Target, a DUF960 domain-containing protein from Eubacteriales: MFDRERYLTKGVAKEIEVEMQILLWSLVDNLQPPKDYLQVFELLKLSNGSTRIVHTQEEPEYRSEISVDIEVSKERLKIFIIDSGEYSTMLLSSEY

Starting design, a 74-residue minibinder: NNENRLTVRIYPLPDGFRVEIEAGGRPLTPVDVLNPERRYSDAELRRIAERLARIFGPLAAPNGVKEVRAELIQ

Structure prediction before any mutation:
Amino acid sequence: MFDRERYLTKGVAKEIEVEMQILLWSLVDNLQPPKDYLQVFELLKLSNGSTRIVHTQEEPEYRSEISVDIEVSKERLKIFIIDSGEYSTMLLSSEY
Amino acid sequence: NNENRLTVRIYPLPDGFRVEIEAGGRPLTPVDVLNPERRYSDAELRRIAERLARIFGPLAAPNGVKEVRAELIQ
């Protein structure tokens, strides 16, 4: 799971810096199996310019929270990483 | 491992680049950044590697990263 080709949408390419893209993929890869097909990331802009990342999946239930020095343009973004079997996709929740 | 080392290696690909990160002696899964509409210079790739080190360093070695290595692999 999440071990085939990886795609991202144009919306992610425009809104999310490469370093954040790399970090989000690494958070999925470091997640202990079994993994849910849907990985959810909420990116919250902090007053100091950093971003809080809340990573969740539903089954098995998992939640983590970290802060990183990567800026996002919006106060709040929700990102999905979805495994579709033969490939995985990173997309904005607004693109779902 | 008890190493306080972070290594970022960048490998060029036809339509982008691959990133390999080893943090605290543990290799992370490689990540491919593919975008045929975007070309990255060596200077840009080095800046990306430096930013990745700042991001992953505290996560991998909370007591401080002693060595950061960023390489462009031809």

The site centres on a target helix carrying Val18, Glu19, Ile22, Leu23, Trp25, Ser26, Asp29 and Asn30. Nearby are Arg6, Ile66 and Val68 on strands, and Glu17, Asp69, Ile70 and Glu71 in loops. The binder faces this surface with its second and third strands and its first helix. All structures and binding effects here come from modelling, and experiments might show something different.

## Mutant 1: Phe56Trp

Phe56Trp is predicted to impair binding. In the binder's helix, Phe56 rests against target Leu23 and Ser26. Tryptophan keeps both and also reaches Asn30, so the contacts do not explain the loss, though the larger ring may fit less comfortably. The starting design remains the running best.

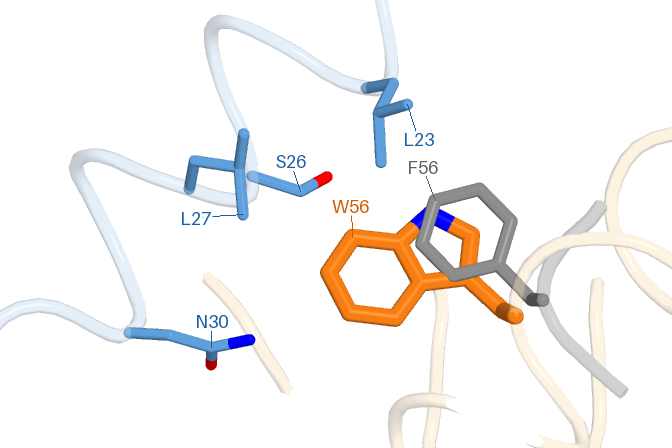
Phe56Trp beside target Leu23, Ser26 and Asn30, with the old side chain in gray, the new one in orange and target residues in blue. The close-ups each come from a single predicted structure, whose polar contacts are dashed; the text goes by what most predictions agree on, which may be fewer bonds.

## Mutant 2: Val31Met

With Val31Met, computed binding goes up sharply. Valine, on the binder's third strand, reaches only target Trp25, whereas methionine also lies against Ile22 and Ser26. Its longer, flexible, nonpolar side chain probably fills space along the target helix that valine leaves empty. This mutant becomes the running best.

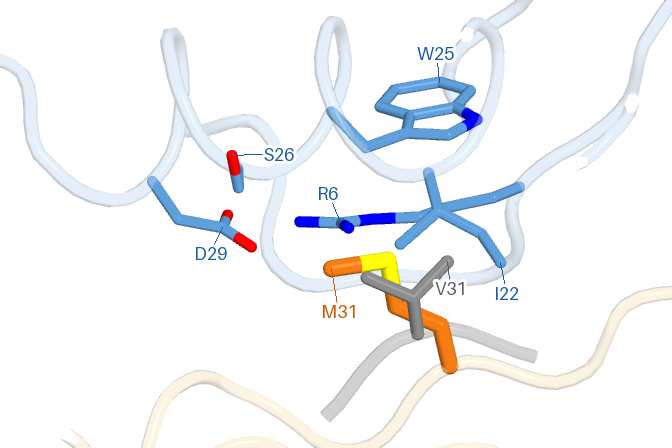
Val31Met with target Ile22, Trp25 and Ser26.

## Mutant 3: Thr29Lys + Ile48Ser + Arg51Gly

Thr29Lys + Ile48Ser + Arg51Gly is a much poorer predicted binder. Glycine in the binder's helix gives up Arg51's salt bridges to target Glu17 and Glu19 and its hydrogen bond to the Asp69 backbone. Ser48 hydrogen-bonds to Glu19 where isoleucine packed against it. On the third strand, Thr29 only grazed target Asp29, while lysine reaches Asp3.

The binder shifts, and its Met31 leaves target Ile22 and Ser26 for Arg6. Losing the charge pairing is a plausible cause, but the mutations are not tested separately, and none is kept.

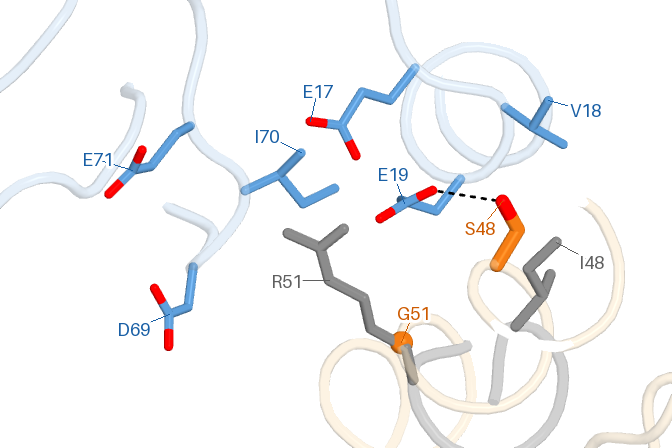
Arg51Gly and Ile48Ser with target Glu17, Val18, Glu19 and Asp69.

## Mutant 4: Ile21Glu + Met31Arg + Ile55Pro

Ile21Glu + Met31Arg + Ile55Pro is expected to hurt badly, and the model cannot place the binder with confidence. Charges replace binder Ile21, which brushed target Ile22, and Met31, which covered Ile22, Trp25 and Ser26. Proline removes Ile55's packing on target Glu19 and Ile70 and could distort the binder's helix. Any of these might contribute, and the running best stands.

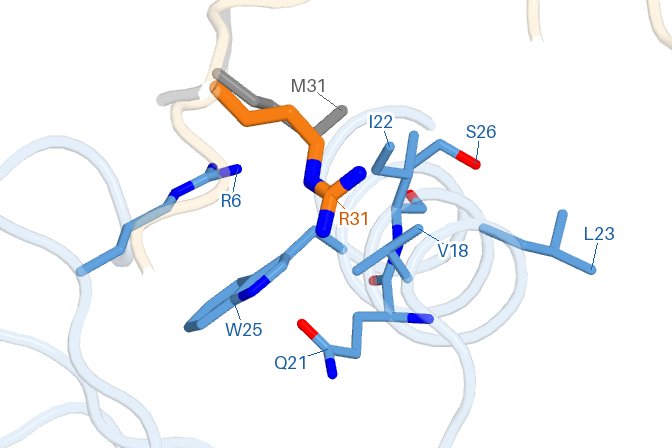
Met31Arg laid onto the earlier design's pose, near target Ile22, Trp25 and Ser26.

## Mutant 5: Met31Phe

Computed binding drops steeply with Met31Phe. The ring still touches target Ile22 and Trp25 but misses Ser26. That modest change hardly accounts for the size of the drop; a rigid ring may be unable to follow the surface as methionine does. The binder keeps Met31.

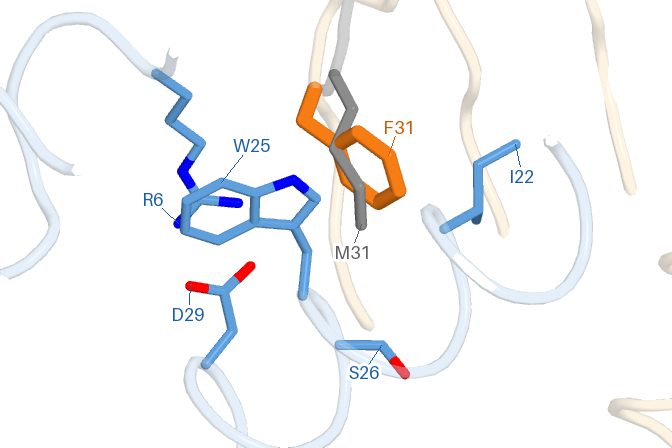
Met31Phe with target Ile22, Trp25 and Ser26.

## Mutant 6: Ile55Val

Ile55Val is predicted to impair binding severely. Shorter by one carbon, this binder helix residue still meets target Ile70 but no longer Glu19. Binder Arg51 also loses its salt bridge to Glu17 and its hydrogen bond to the Asp69 backbone. This suggests that isoleucine helps seat the helix where the arginine can reach its partners, and Ile55 stays.

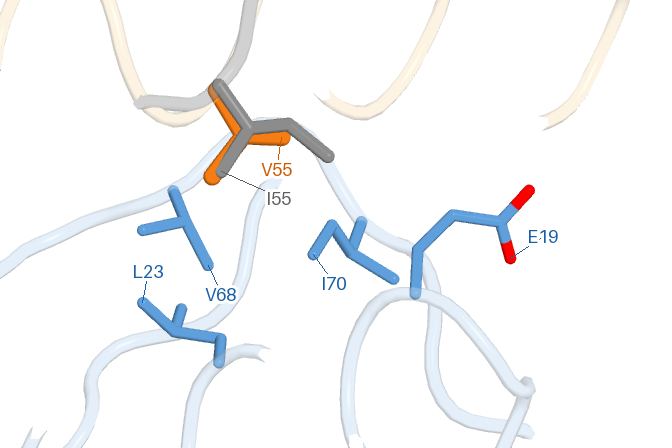
Ile55Val between target Glu19 and Ile70.

## Mutant 7: Ile55Tyr

Ile55Tyr is also a far poorer predicted binder. Tyrosine lies along target Val68, Asp69 and Ile70 and hydrogen-bonds to Asp69, but it leaves Glu19. Elsewhere, binder Leu28 and Thr29 gain contacts, while Ile48 comes off target Val18, Met31 comes off Ser26, and Arg51 again loses Glu17. Both a smaller and a larger residue thus seem to unsettle the helix, and the running best is unchanged.

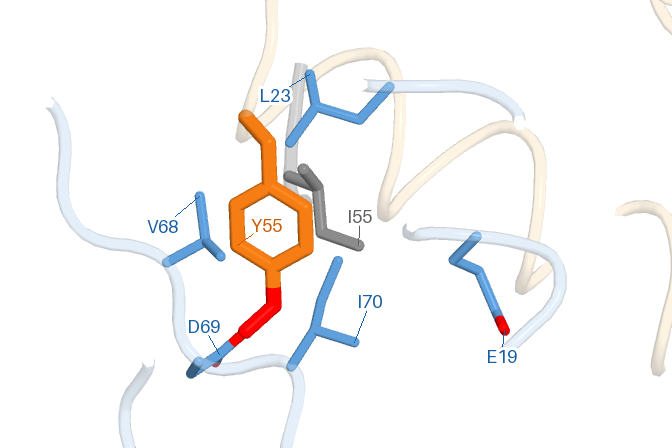
Ile55Tyr with target Glu19, Val68, Asp69 and Ile70.

## Mutant 8: Leu52Lys

Leu52Lys is expected to hurt greatly, and no reliable bound arrangement emerges. Leu52, in the binder's helix, packs against target Glu19 and Ile22. Lysine might in principle pair with the glutamate, but it probably brings a charge into a sheltered, nonpolar spot beside Ile22. Leucine is retained.

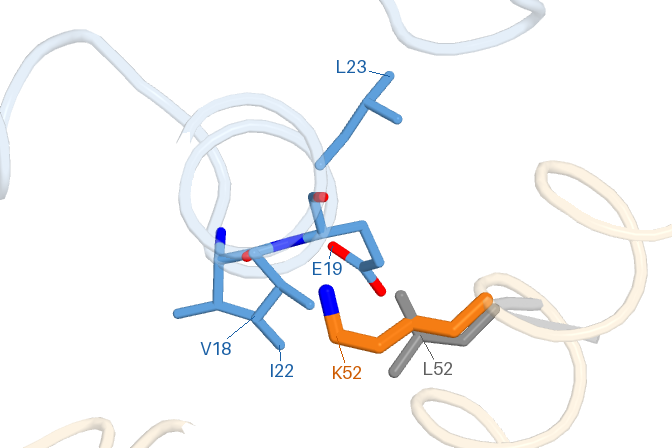
Leu52Lys laid onto the earlier design's pose, near target Glu19 and Ile22.

## Mutant 9: Met31Leu + Ile55Glu + Phe56Asn

For Met31Leu + Ile55Glu + Phe56Asn, computed binding falls a long way, and the binder's placement is uncertain. The original residues together covered target Glu19, Ile22, Leu23, Trp25, Ser26 and Ile70. Glu55 could repel Glu19, Asn56 offers little nonpolar surface, and branched Leu31 has less reach than methionine. Their shares cannot be separated, and all are dropped.

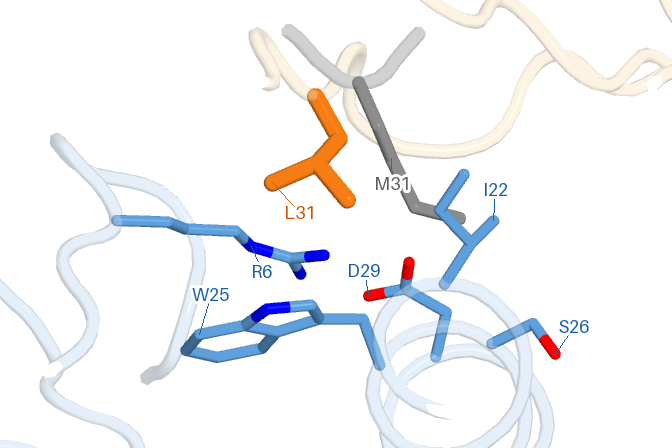
Met31Leu with target Ile22, Trp25 and Ser26.

## Mutant 10: Phe17Ile

Phe17Ile makes a much poorer predicted binder. In the running best, Phe17 extends from the second strand to target Val18 and Ile22, whereas isoleucine only skims Val18. Both side chains are hydrophobic, so the ring's reach and breadth are probably what matter. Phe17 stays.

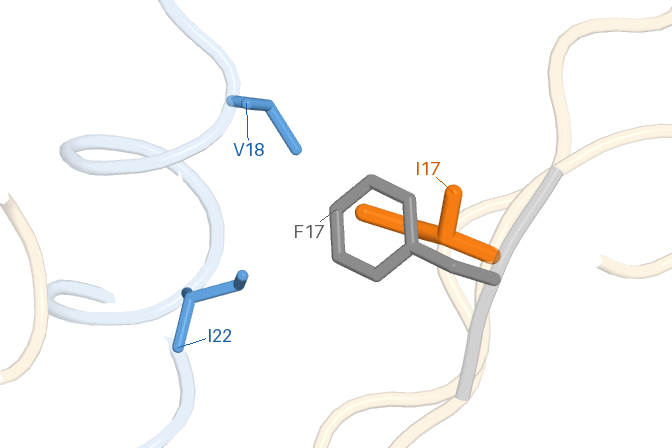
Phe17Ile facing target Val18 and Ile22.

## Mutant 11: Val33Ile

Val33Ile leaves predicted binding about the same. Either residue, on the binder's third strand, sits against target Val18 and Ile22. Both are branched, nonpolar and well suited to strands, and the extra carbon appears to fit without adding anything. The running best keeps valine.

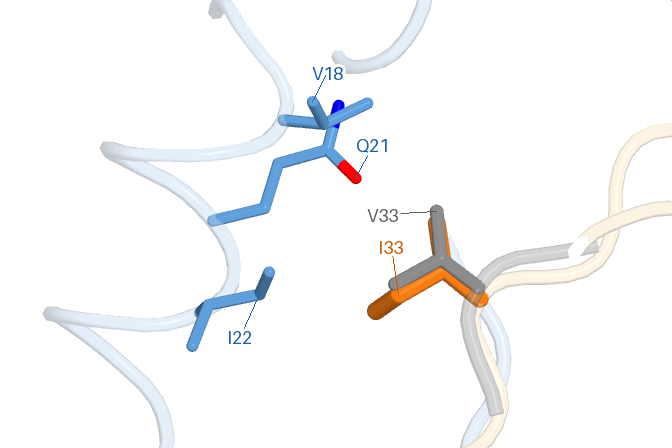
Val33Ile facing target Val18 and Ile22.

## Mutant 12: Val19Ile + Met31Val + Leu52Val

Val19Ile + Met31Val + Leu52Val is predicted to impair binding heavily. Ile19, on the binder's second strand, touches target Ile22 as valine did, but Val31 retains only Trp25 and Val52 only Glu19. Binder Phe17 also slips off Ile22, Ile48 leaves Val18 and Arg51 loses Glu17, although Leu59 gains Leu23.

Thinner packing around target Ile22 is a likely reason. Reversing Val31Met should be costly given mutant 2, but the other mutations may add to the loss. None is carried forward.

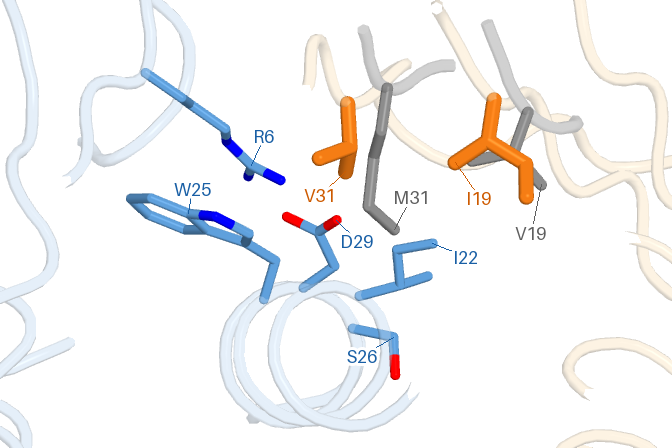
Met31Val and Val19Ile with target Ile22, Trp25 and Ser26.

## Mutant 13: Gly24Leu

Gly24Leu is expected to help. Neither residue at this binder loop position makes lasting contact with the target, so the contacts offer no explanation. Leucine might restrict the loop's flexibility, but that is speculation. The mutation joins Val31Met in the running best.

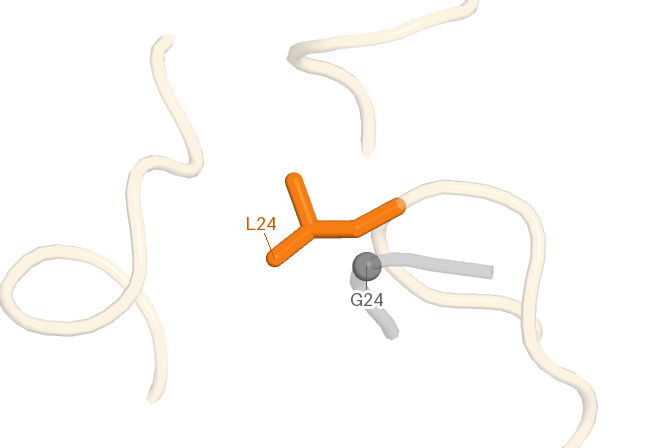
Gly24Leu, with no target residue close enough to be drawn.

## Mutant 14: Pro30Lys + Asn35Glu + Arg38His

Computed binding goes up with Pro30Lys + Asn35Glu + Arg38His. Position 30 is on the binder's third strand and the others are in a loop; none touches the target steadily before or after. Binder Leu28 gains a backbone hydrogen bond to target Asn30, while Met31 loses Ser26 and Phe56 loses Ile22.

Replacing proline might let the strand settle differently, but no mutation can be credited alone. All three enter the running best.

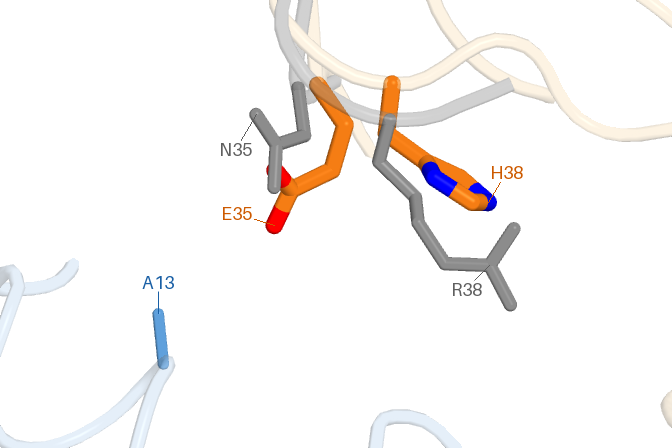
Asn35Glu and Arg38His with target Ala13.

## Mutant 15: Phe56Leu

Phe56Leu makes little difference to computed binding. Leucine only grazes target Leu23 and Ser26, where the ring packed against them. Binder Thr29 gains a hydrogen bond to target Asp29 and Ile55 reaches Val68, while Leu28 loses its bond to Asn30 and Met31 leaves Ile22. These changes may roughly cancel, and Phe56 is kept.

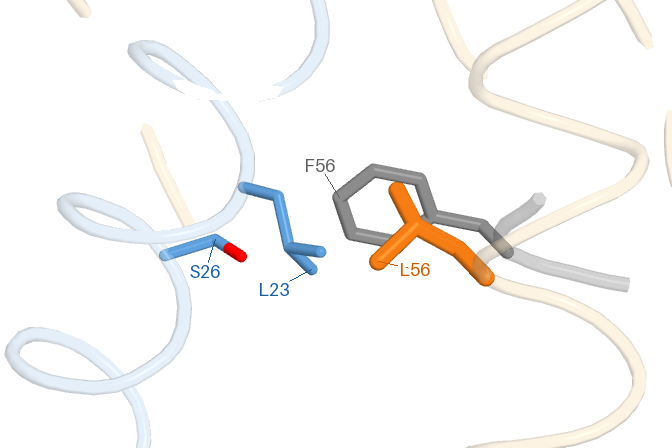
Phe56Leu with target Leu23 and Ser26.

## Mutant 16: Leu28Phe + Arg51Asn + Phe56Arg

Leu28Phe + Arg51Asn + Phe56Arg is a poorer predicted binder. Phe28 packs on target Ser26 and Asn30 in place of the backbone hydrogen bond. Asn51 hydrogen-bonds to Glu19 but cannot form salt bridges, and Arg56 hydrogen-bonds to Ser26 while giving up Leu23.

Binder Arg54 now pairs with target Asp69, Thr29 bonds to Asp29 and Ile55 reaches Leu23, but Met31 leaves Ile22. The gains apparently fail to make up for the lost charge pairing and packing, with no single cause isolated. The running best stands.

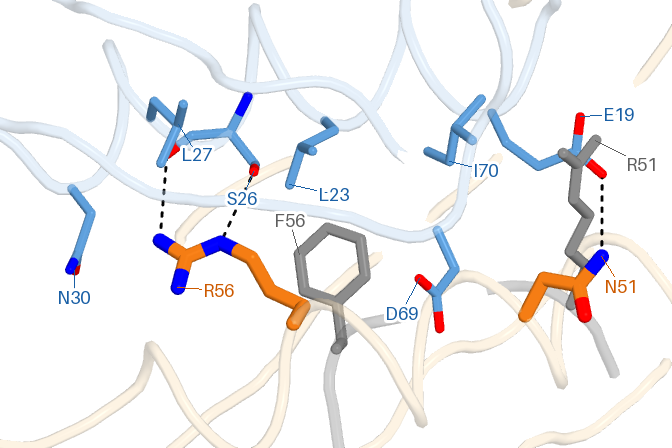
Arg51Asn and Phe56Arg with target Glu19, Leu23 and Ser26.

## What the target wants

The best design overall is mutant 14, carrying Gly24Leu + Pro30Lys + Val31Met + Asn35Glu + Arg38His. It is a far better predicted binder than the start, and its interface is modelled with confidence.

Final sequence: NNENRLTVRIYPLPDGFRVEIEALGRPLTKMDVLEPEHRYSDAELRRIAERLARIFGPLAAPNGVKEVRAELIQ

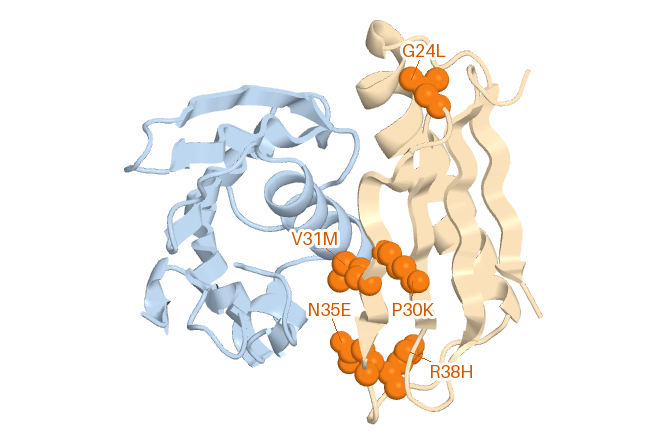
The final complex, with the target in pale blue, the binder in pale orange and side chains that differ from the start as orange spheres.

The predictions favor a close nonpolar fit around target Val18, Ile22 and Trp25, supplied by binder Phe17, Val19, Met31, Val33 and Leu52. Position 17 prefers the aromatic ring to isoleucine, position 31 prefers flexible methionine to valine or phenylalanine, and position 33 accepts valine or isoleucine.

In the binder's helix, they favor isoleucine at 55, between target Glu19 and Ile70, and phenylalanine or leucine at 56, by Leu23 and Ser26. Ile48 and Leu59 extend the packing to target Val18 and Ile66. Positively charged Arg51 suits the acidic Glu17 and Glu19, although it is only ever replaced alongside other mutations.

The models argue against lysine at 52, valine or tyrosine at 55, tryptophan at 56, and combinations that shrink the nonpolar side chains or make them polar. Extra contacts alone do not ensure better predicted binding, while changes away from the interface, such as Gly24Leu, can improve it.